Substitutions in a nanobody directed at 6-carboxy-5,6,7,8-tetrahydropterin synthase

The nanobody covered a mostly helical surface of 6-carboxy-5,6,7,8-tetrahydropterin synthase from Chloroflexota. This surface combined tryptophan side chains, a neighbouring stretch rich in small residues, and several polar and charged groups. The structures and binding effects reported here were inferred by computation, and none was measured.

Target sequence: MYQLFVEEHFDAAHYLPEYNGKCERLHGHRFKVVVRVEAESVGSDGTAYDFAEIKRLLRELLSQVDHTCLNELGPFSAKAPSSENIAAWLYWELQPRFEDTPVRLANVEVWESPTAGVSYSP

Starting nanobody (VHH, 117 residues): EVQLVESGGGLVQPGRSLTLSCAASGFSVSLYNMGWYRQAPGKQRELVAAIVFLDIEYADSVKGRFTISRDNAKNSIYLQMNSLRPEDTALYYCAARLGPDEPYEYWGQGTQVTVSS

Here is the predicted structure of the unmutated complex.
Amino acid sequence: MYQLFVEEHFDAAHYLPEYNGKCERLHGHRFKVVVRVEAESVGSDGTAYDFAEIKRLLRELLSQVDHTCLNELGPFSAKAPSSENIAAWLYWELQPRFEDTPVRLANVEVWESPTAGVSYSP
Amino acid sequence: EVQLVESGGGLVQPGRSLTLSCAASGFSVSLYNMGWYRQAPGKQRELVAAIVFLDIEYADSVKGRFTISRDNAKNSIYLQMNSLRPEDTALYYCAARLGPDEPYEYWGQGTQVTVSS
């Protein structure tokens, strides 16, 4: 079993309406996103899958949220844009892109700082 | 230019099925609260079904009969309507808004569904 991973970043603002019993002030992060996929084997070229393709899919998705206020987006209208909910959203947006491939999406990590992150898998 | 284009309406007998489609352009359905609304003559427009991310809501009158879905690759939402009844007769609209406290930004022209024996 091989695990491949790629890393990308996006910049966005958010706030958590129910943090410590009250509405948090709007603030921004440079979020780090790490995507991991699993492969059972390597292909005839000696690679399990193309890192460039994984990065392309991830960049395409992140471009929709980069330089936004996450609270203003539909996915985060009923679920506050915590690192947990961002990771879950990214996972389920990416998962269909791997259905017809020899690999599967294992998890998505979202880091709101260099020292604090969340990993989501179903 | 933003557009929502509904299709799939028609005249059907009670108990039959229809699938409505709504194709969006100019924005991403994955970033919006998307919904189906309907309005019968002389009645107020009412929610039928709504979808955002993993959250789905149905009007009580359609639960178990109607299914909303989203296809992000086609930038579209769908309404599968099974076990249709005469009271489902209405003009069905596709609509989009960012949040539940926001006004709807976009509405389609509507597609007519008529259920009669």

Residues were numbered sequentially along each chain, not by an antibody scheme. In the starting binder's CDR1, S28 and S30 hydrogen-bonded to target Q64 and N33 to target S77, while L31 lay against target W89 and shared a backbone hydrogen bond with target G74. In CDR2, V52, F53 and L54 formed a nonpolar patch that reached from target G74 and P75 to W89 and W92, and D55 made a salt bridge with target K79. Framework residue N72 hydrogen-bonded to target E93. Each round altered the best design so far and was compared with it.

Round 1 tested G99→Q in CDR3, and predicted engagement with the target faded sharply. The glycine had only grazed target S77, and the variant could not be placed on the target reliably. So slight a contact did not explain the loss, although glutamine may have altered the shape of the loop.

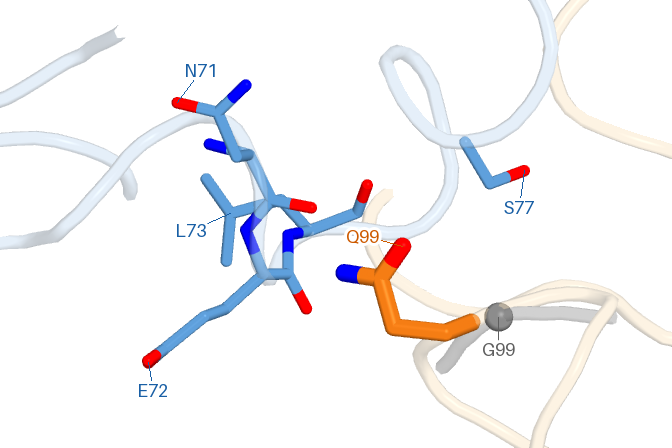
G99→Q overlaid on the earlier pose, with the old side chain in gray, the new one in orange, and target N71, E72, L73 and S77 in blue. Only one of the repeated predictions is pictured each time, with dashes for its possible hydrogen bonds; a bond that most other predictions lack is treated as absent in the text.

In round 2, N33→H + V52→T was predicted to make a poorer binder than the starting design. Binder N33 had hydrogen-bonded to target S77, and binder V52 had rested on target G74 and P75. No dependable model of the new complex emerged. Histidine may have disrupted the hydrogen bond, or threonine may have been too polar for its site, but the two effects could not be separated.

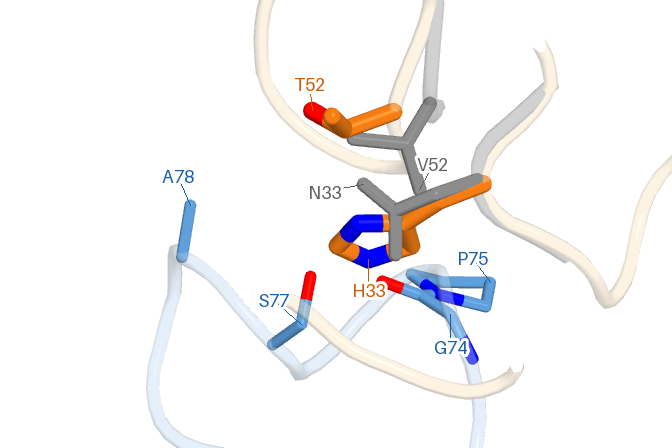
N33→H + V52→T overlaid on the earlier pose, beside target G74, P75, S77 and A78.

Round 3 introduced Y32→H in CDR1, which destabilized the modelled complex. The tyrosine had made only marginal contact with target G74, and the variant's position was uncertain. The ring may have helped to shape CDR1, but the contacts alone gave no explanation.

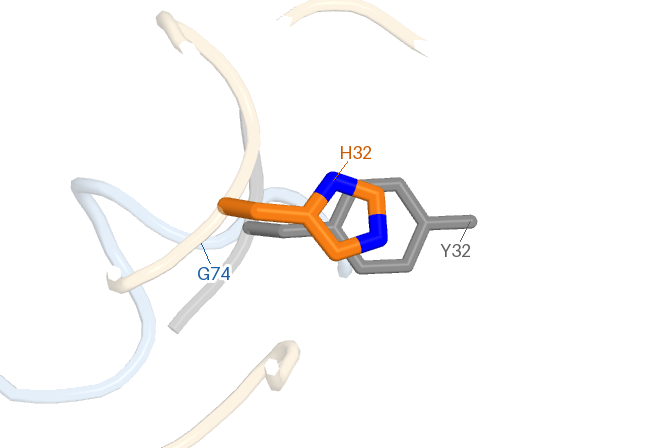
Y32→H beside target G74.

With S28→D + Y32→H in round 4, computed engagement fell steeply. Binder S28 had hydrogen-bonded to target Q64 and binder Y32 had brushed target G74, whereas the variant had no trustworthy placement. Because Y32→H alone had cost less, the aspartate probably added a penalty, perhaps by bringing a charge where a neutral hydroxyl had been.

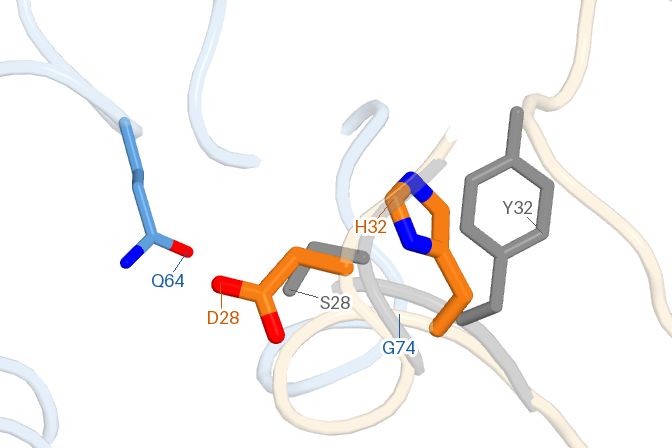
S28→D + Y32→H superimposed on the earlier pose, with target Q64 and G74.

In round 5, L31→Y in CDR1 was predicted to leave a much poorer binder. The leucine had lain against target W89 with its backbone bonded to that of target G74. The tyrosine's contacts could not be established, but its larger, rigid ring may not have fitted while the two backbones stayed paired.

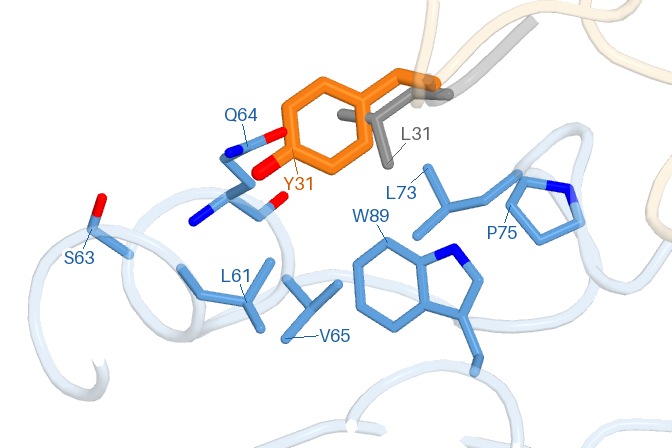
L31→Y overlaid on the earlier pose, among target residues including Q64, L73, P75 and W89.

The S28→L substitution of round 6 was computed to destabilize the complex. It removed the hydroxyl that had bonded to target Q64, and no reliable binding arrangement was found. Either the missing bond or the added bulk could have been responsible, and this round alone did not distinguish them.

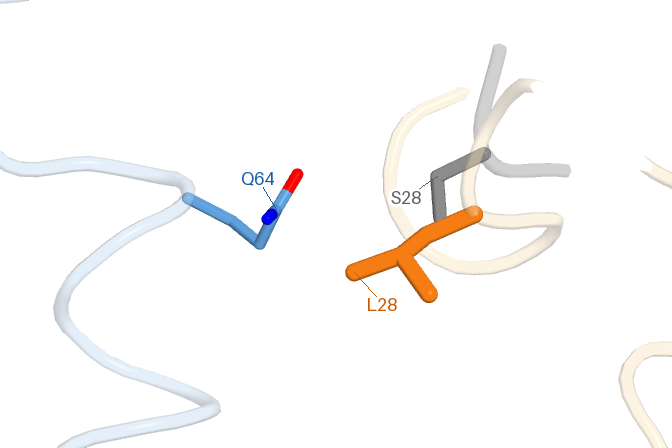
S28→L next to target Q64.

Round 7 placed V52→Y in CDR2, and expected engagement weakened. The compact valine had sat on target G74 and P75, close to the target's main chain. The variant could not be positioned with confidence, possibly because that space was too shallow for an aromatic ring.

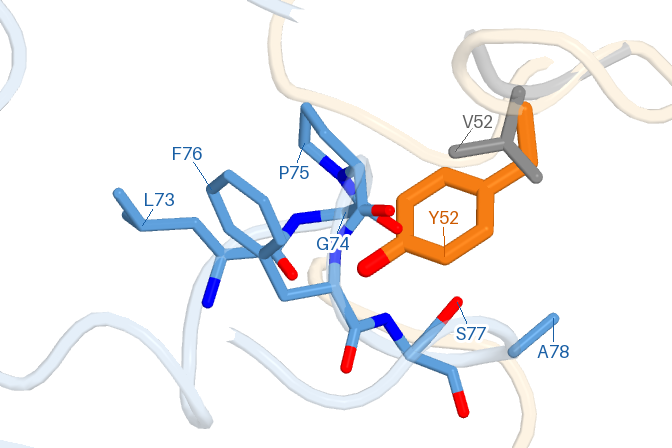
V52→Y superimposed on the earlier pose, along target residues L73 to A78.

In round 8, P100→V in CDR3 was predicted to give a better binder. The proline had scarcely reached target S77, whereas the valine made a backbone hydrogen bond to it and rested against target A78. Proline lacks a backbone NH and restricts the chain, so replacing it plausibly freed the loop to form this bond. Elsewhere, binder S30 switched its hydrogen bond from target Q64 to E93, and binder N33 settled against target G74 and bonded to its backbone. Binder V52 lost contact with target G74, as did binder F53 with target A88. P100→V was carried forward.

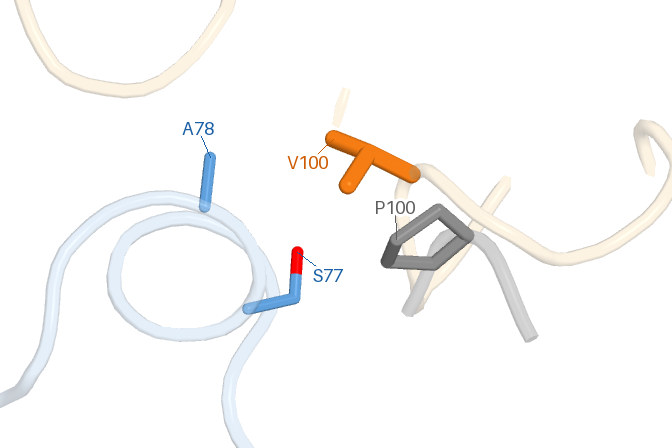
P100→V with target S77 and A78.

Round 9 tested L31→K, which strongly destabilized the predicted complex. In the best design so far, the leucine contacted target Q64 and W89 and kept its backbone bond to target G74. The lysine variant gave no credible arrangement, perhaps reflecting the cost of partly burying a charge in a space suited to a hydrocarbon.

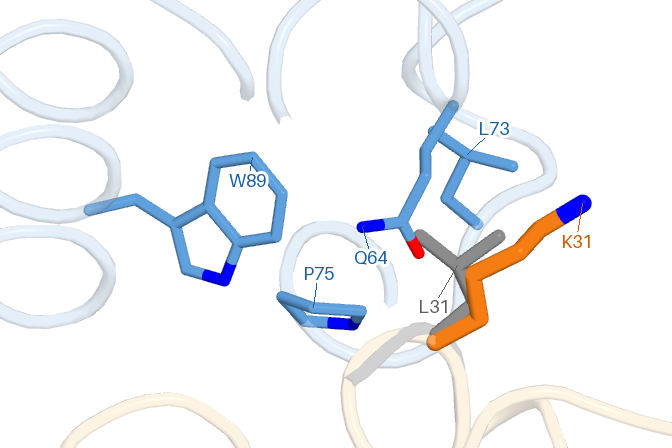
L31→K overlaid on the earlier pose, with target Q64, L73, P75 and W89.

Round 10 repeated L31→Y, now alongside binder V100, and modelled engagement again dropped sharply. The leucine's contacts with target Q64, G74 and W89 gave way to an uncertain placement. The same result in both backgrounds suggested a local limit on side-chain size or shape.

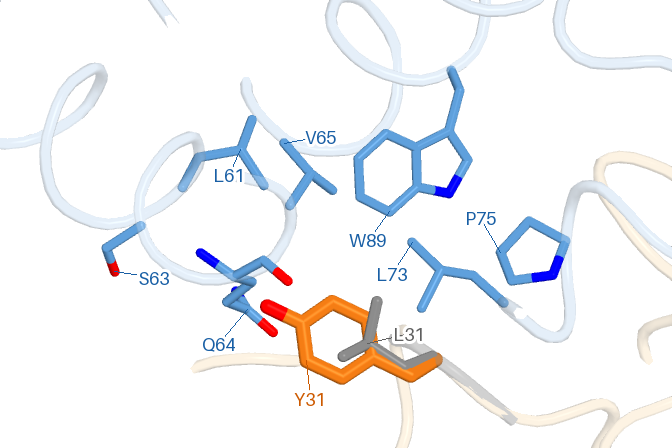
L31→Y overlaid on the pose of the V100 design, among target residues including L61, Q64, L73 and W89.

In round 11, D55→Y in CDR2 was predicted to produce a far poorer binder than the best design so far. By then the aspartate only skimmed target K79, and the variant's interface could not be defined. Losing that contact seemed too small a cause, although a bulky ring or the removal of a negative charge near the lysine may have contributed.

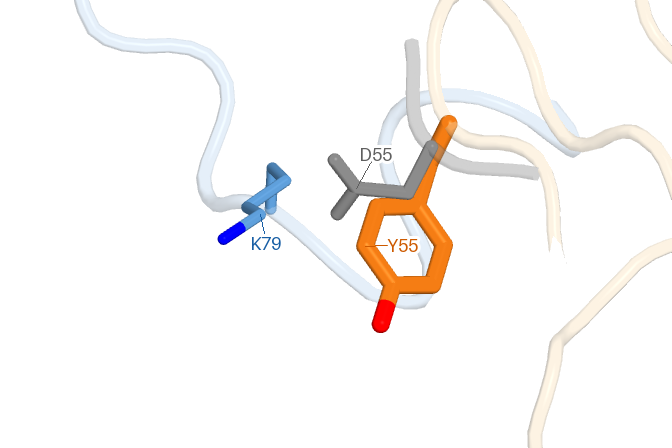
D55→Y superimposed on the earlier pose, near target K79.

Round 12 introduced S30→L in CDR1, which stabilized the modelled complex. The serine's hydrogen bond to target E93 was replaced by packing against target L61, Q64, W89 and E93. Glutamine and glutamate have nonpolar stems beneath their polar tips, and together with the target's leucine and tryptophan these probably offered a surface better suited to a hydrocarbon than to a small hydroxyl. Binder L54 also gained contact with target W89, while binder L31 lost its packing against target Q64 and W89, and binder L98 against target L73. S30→L was retained together with P100→V.

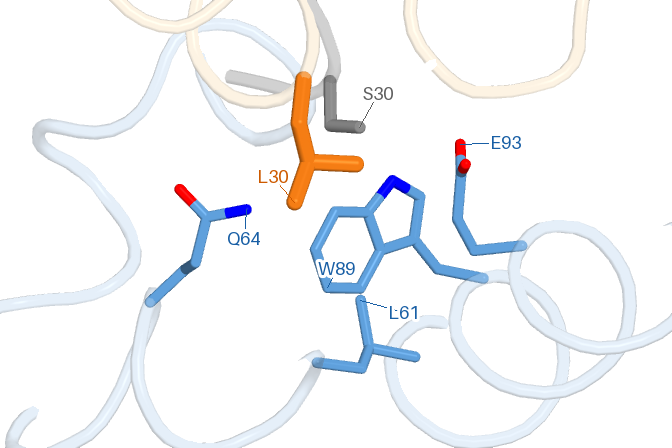
S30→L among target L61, Q64, W89 and E93.

With V52→I + D55→E in round 13, predicted engagement remained about steady. The isoleucine grazed target A78 just as the valine had, and the glutamate made no consistent contact where the aspartate had lightly met target K79. Both substitutions preserved the chemistry of positions that were by then peripheral, which may explain the tolerance. Neither was kept.

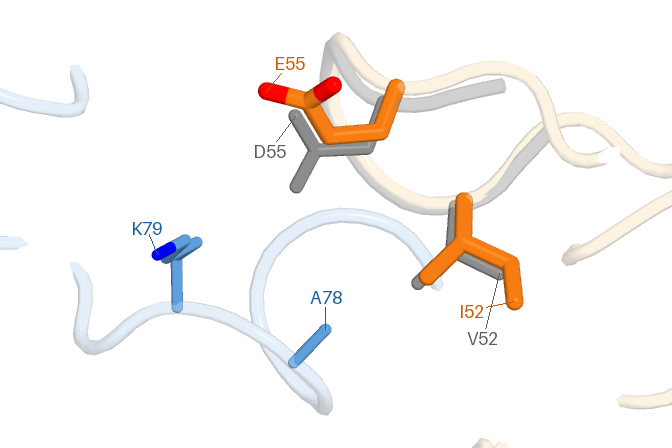
V52→I + D55→E with target A78 and K79.

In round 14, L30→T was predicted to leave a poorer binder. Of the leucine's target partners, L61, Q64, W89 and E93, the threonine retained only W89. Binder L31 regained contact with target Q64, and binder L98 with target L73, but this apparently did not make up for the shorter side chain.

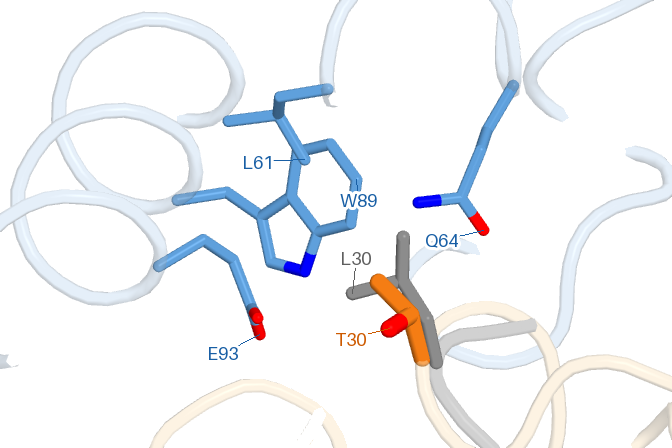
L30→T beside target L61, Q64, W89 and E93.

The L30→Q substitution of round 15 greatly destabilized the computed complex. The leucine had spanned target L61, Q64, W89 and E93, whereas the glutamine variant could not be seated reliably. Glutamine has ample reach, so the result suggested that nonpolar character and shape mattered here as well as length.

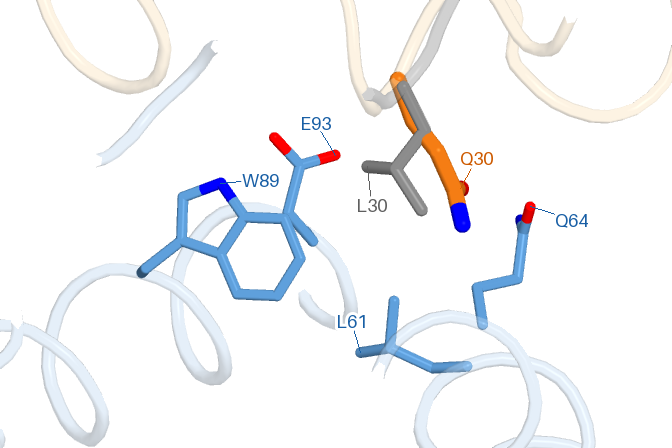
L30→Q overlaid on the earlier pose, with target L61, Q64, W89 and E93.

Round 16 tested S28→A, and expected engagement was essentially unchanged. The hydrogen bond to target Q64 was reduced to a glancing contact and therefore appeared dispensable. This implied that leucine and aspartate had fared badly at this position because of their bulk or charge. The serine stayed in place.

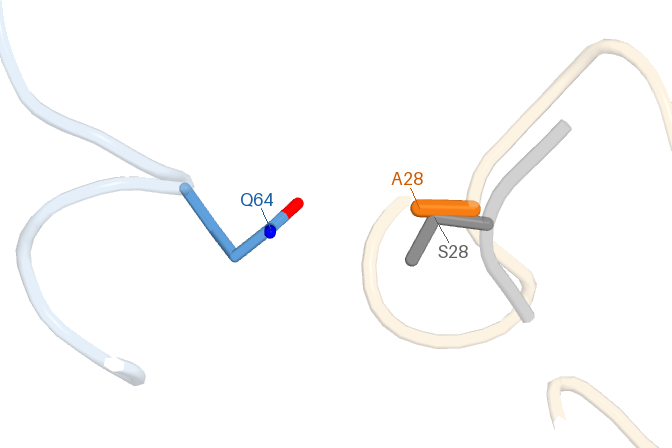
S28→A next to target Q64.

In round 17, L54→Y in CDR2 was predicted to yield a weaker binder. The leucine had fitted against target A88, W89 and W92, and the tyrosine kept A88 and W92 but lost W89. A branched aliphatic side chain seemed better able than a flat ring to meet both tryptophans.

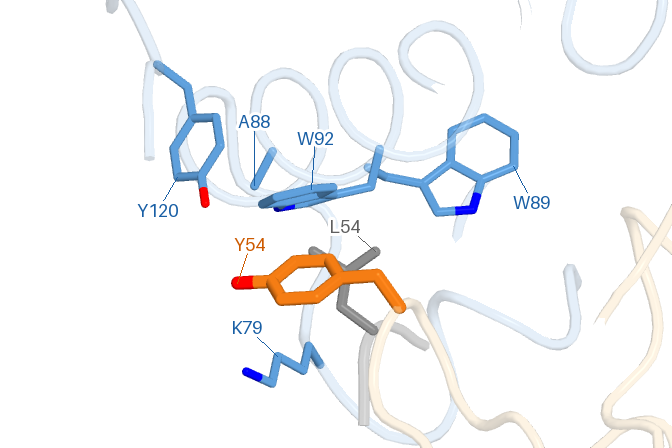
L54→Y with target K79, A88, W89, W92 and Y120.

Round 18 introduced L98→K + G99→N in CDR3, which stabilized the predicted complex. Binder L98 had only brushed target E72, G74 and S77, and binder G99 had made similarly faint contact with S77. The lysine now formed a backbone hydrogen bond to target S77 and the asparagine lay against the same residue, although binder L30 lost contact with target L61. The gain probably reflected closer seating of the loop, since the lysine showed no salt bridge, but it could not be assigned to either substitution alone. The contrast with G99→Q may have arisen from the shorter side chain of asparagine or from its different neighbours. Both substitutions were kept.

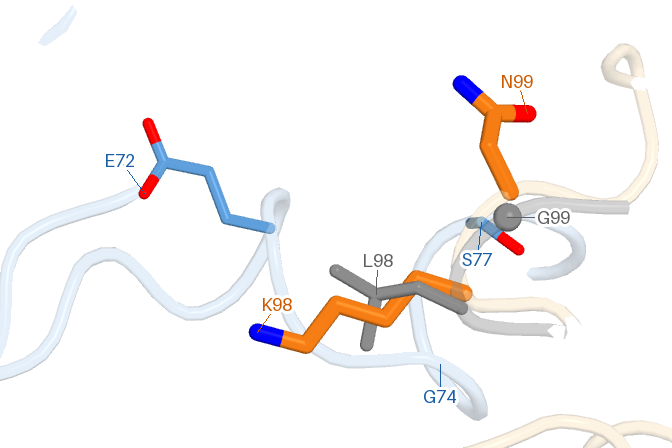
L98→K + G99→N with target E72, G74 and S77.

The best design overall carried S30→L + L98→K + G99→N + P100→V. It was predicted to bind far better than the starting design, and its interface was modelled with confidence.

Final sequence: EVQLVESGGGLVQPGRSLTLSCAASGFSVLLYNMGWYRQAPGKQRELVAAIVFLDIEYADSVKGRFTISRDNAKNSIYLQMNSLRPEDTALYYCAARKNVDEPYEYWGQGTQVTVSS

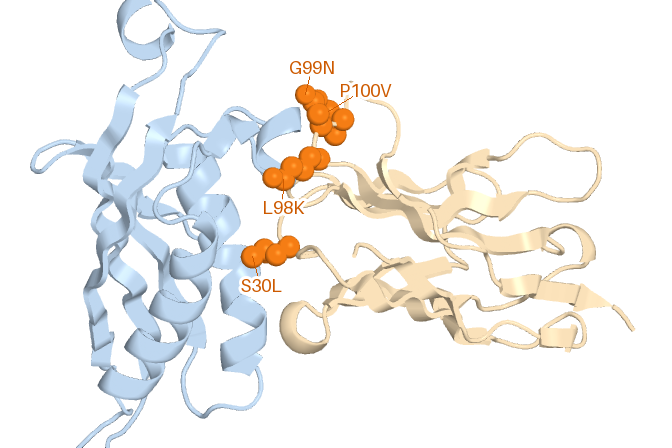
The whole final complex, with the target in pale blue, the binder in pale orange, and side chains that differ from the start as orange spheres.

Taken together, the predictions favored a binder that covered the target's tryptophans with nonpolar side chains. Leucine was the best residue tried at binder position 30, against target Q64, W89 and E93, and at position 54, against target A88, W89 and W92. It was also preferred at binder position 31, which lay on target L73 and paired its backbone with target G74. Binder F53 contacted target P75, F76, K79, N85 and W89, and framework R70 and N72 met target E93 through a salt bridge and a hydrogen bond, respectively, although these positions were never varied.

Along target G74 to A78, the predictions favored hydrogen bonds and a close backbone approach. Binder N33 bonded to target G74 and S77, while CDR3 residues K98, N99 and V100 gathered around target S77, with valine preferred to proline at position 100. Small neutral residues suited binder position 28, and positions 52 and 55 tolerated a joint change that kept them aliphatic and acidic. The substitutions to avoid, by these predictions, were polar residues at binder position 30, lysine at 31, histidine at 32, bulk and probably negative charge at 28, glutamine at 99 in the starting loop, and tyrosine at 31, 52, 54 or 55.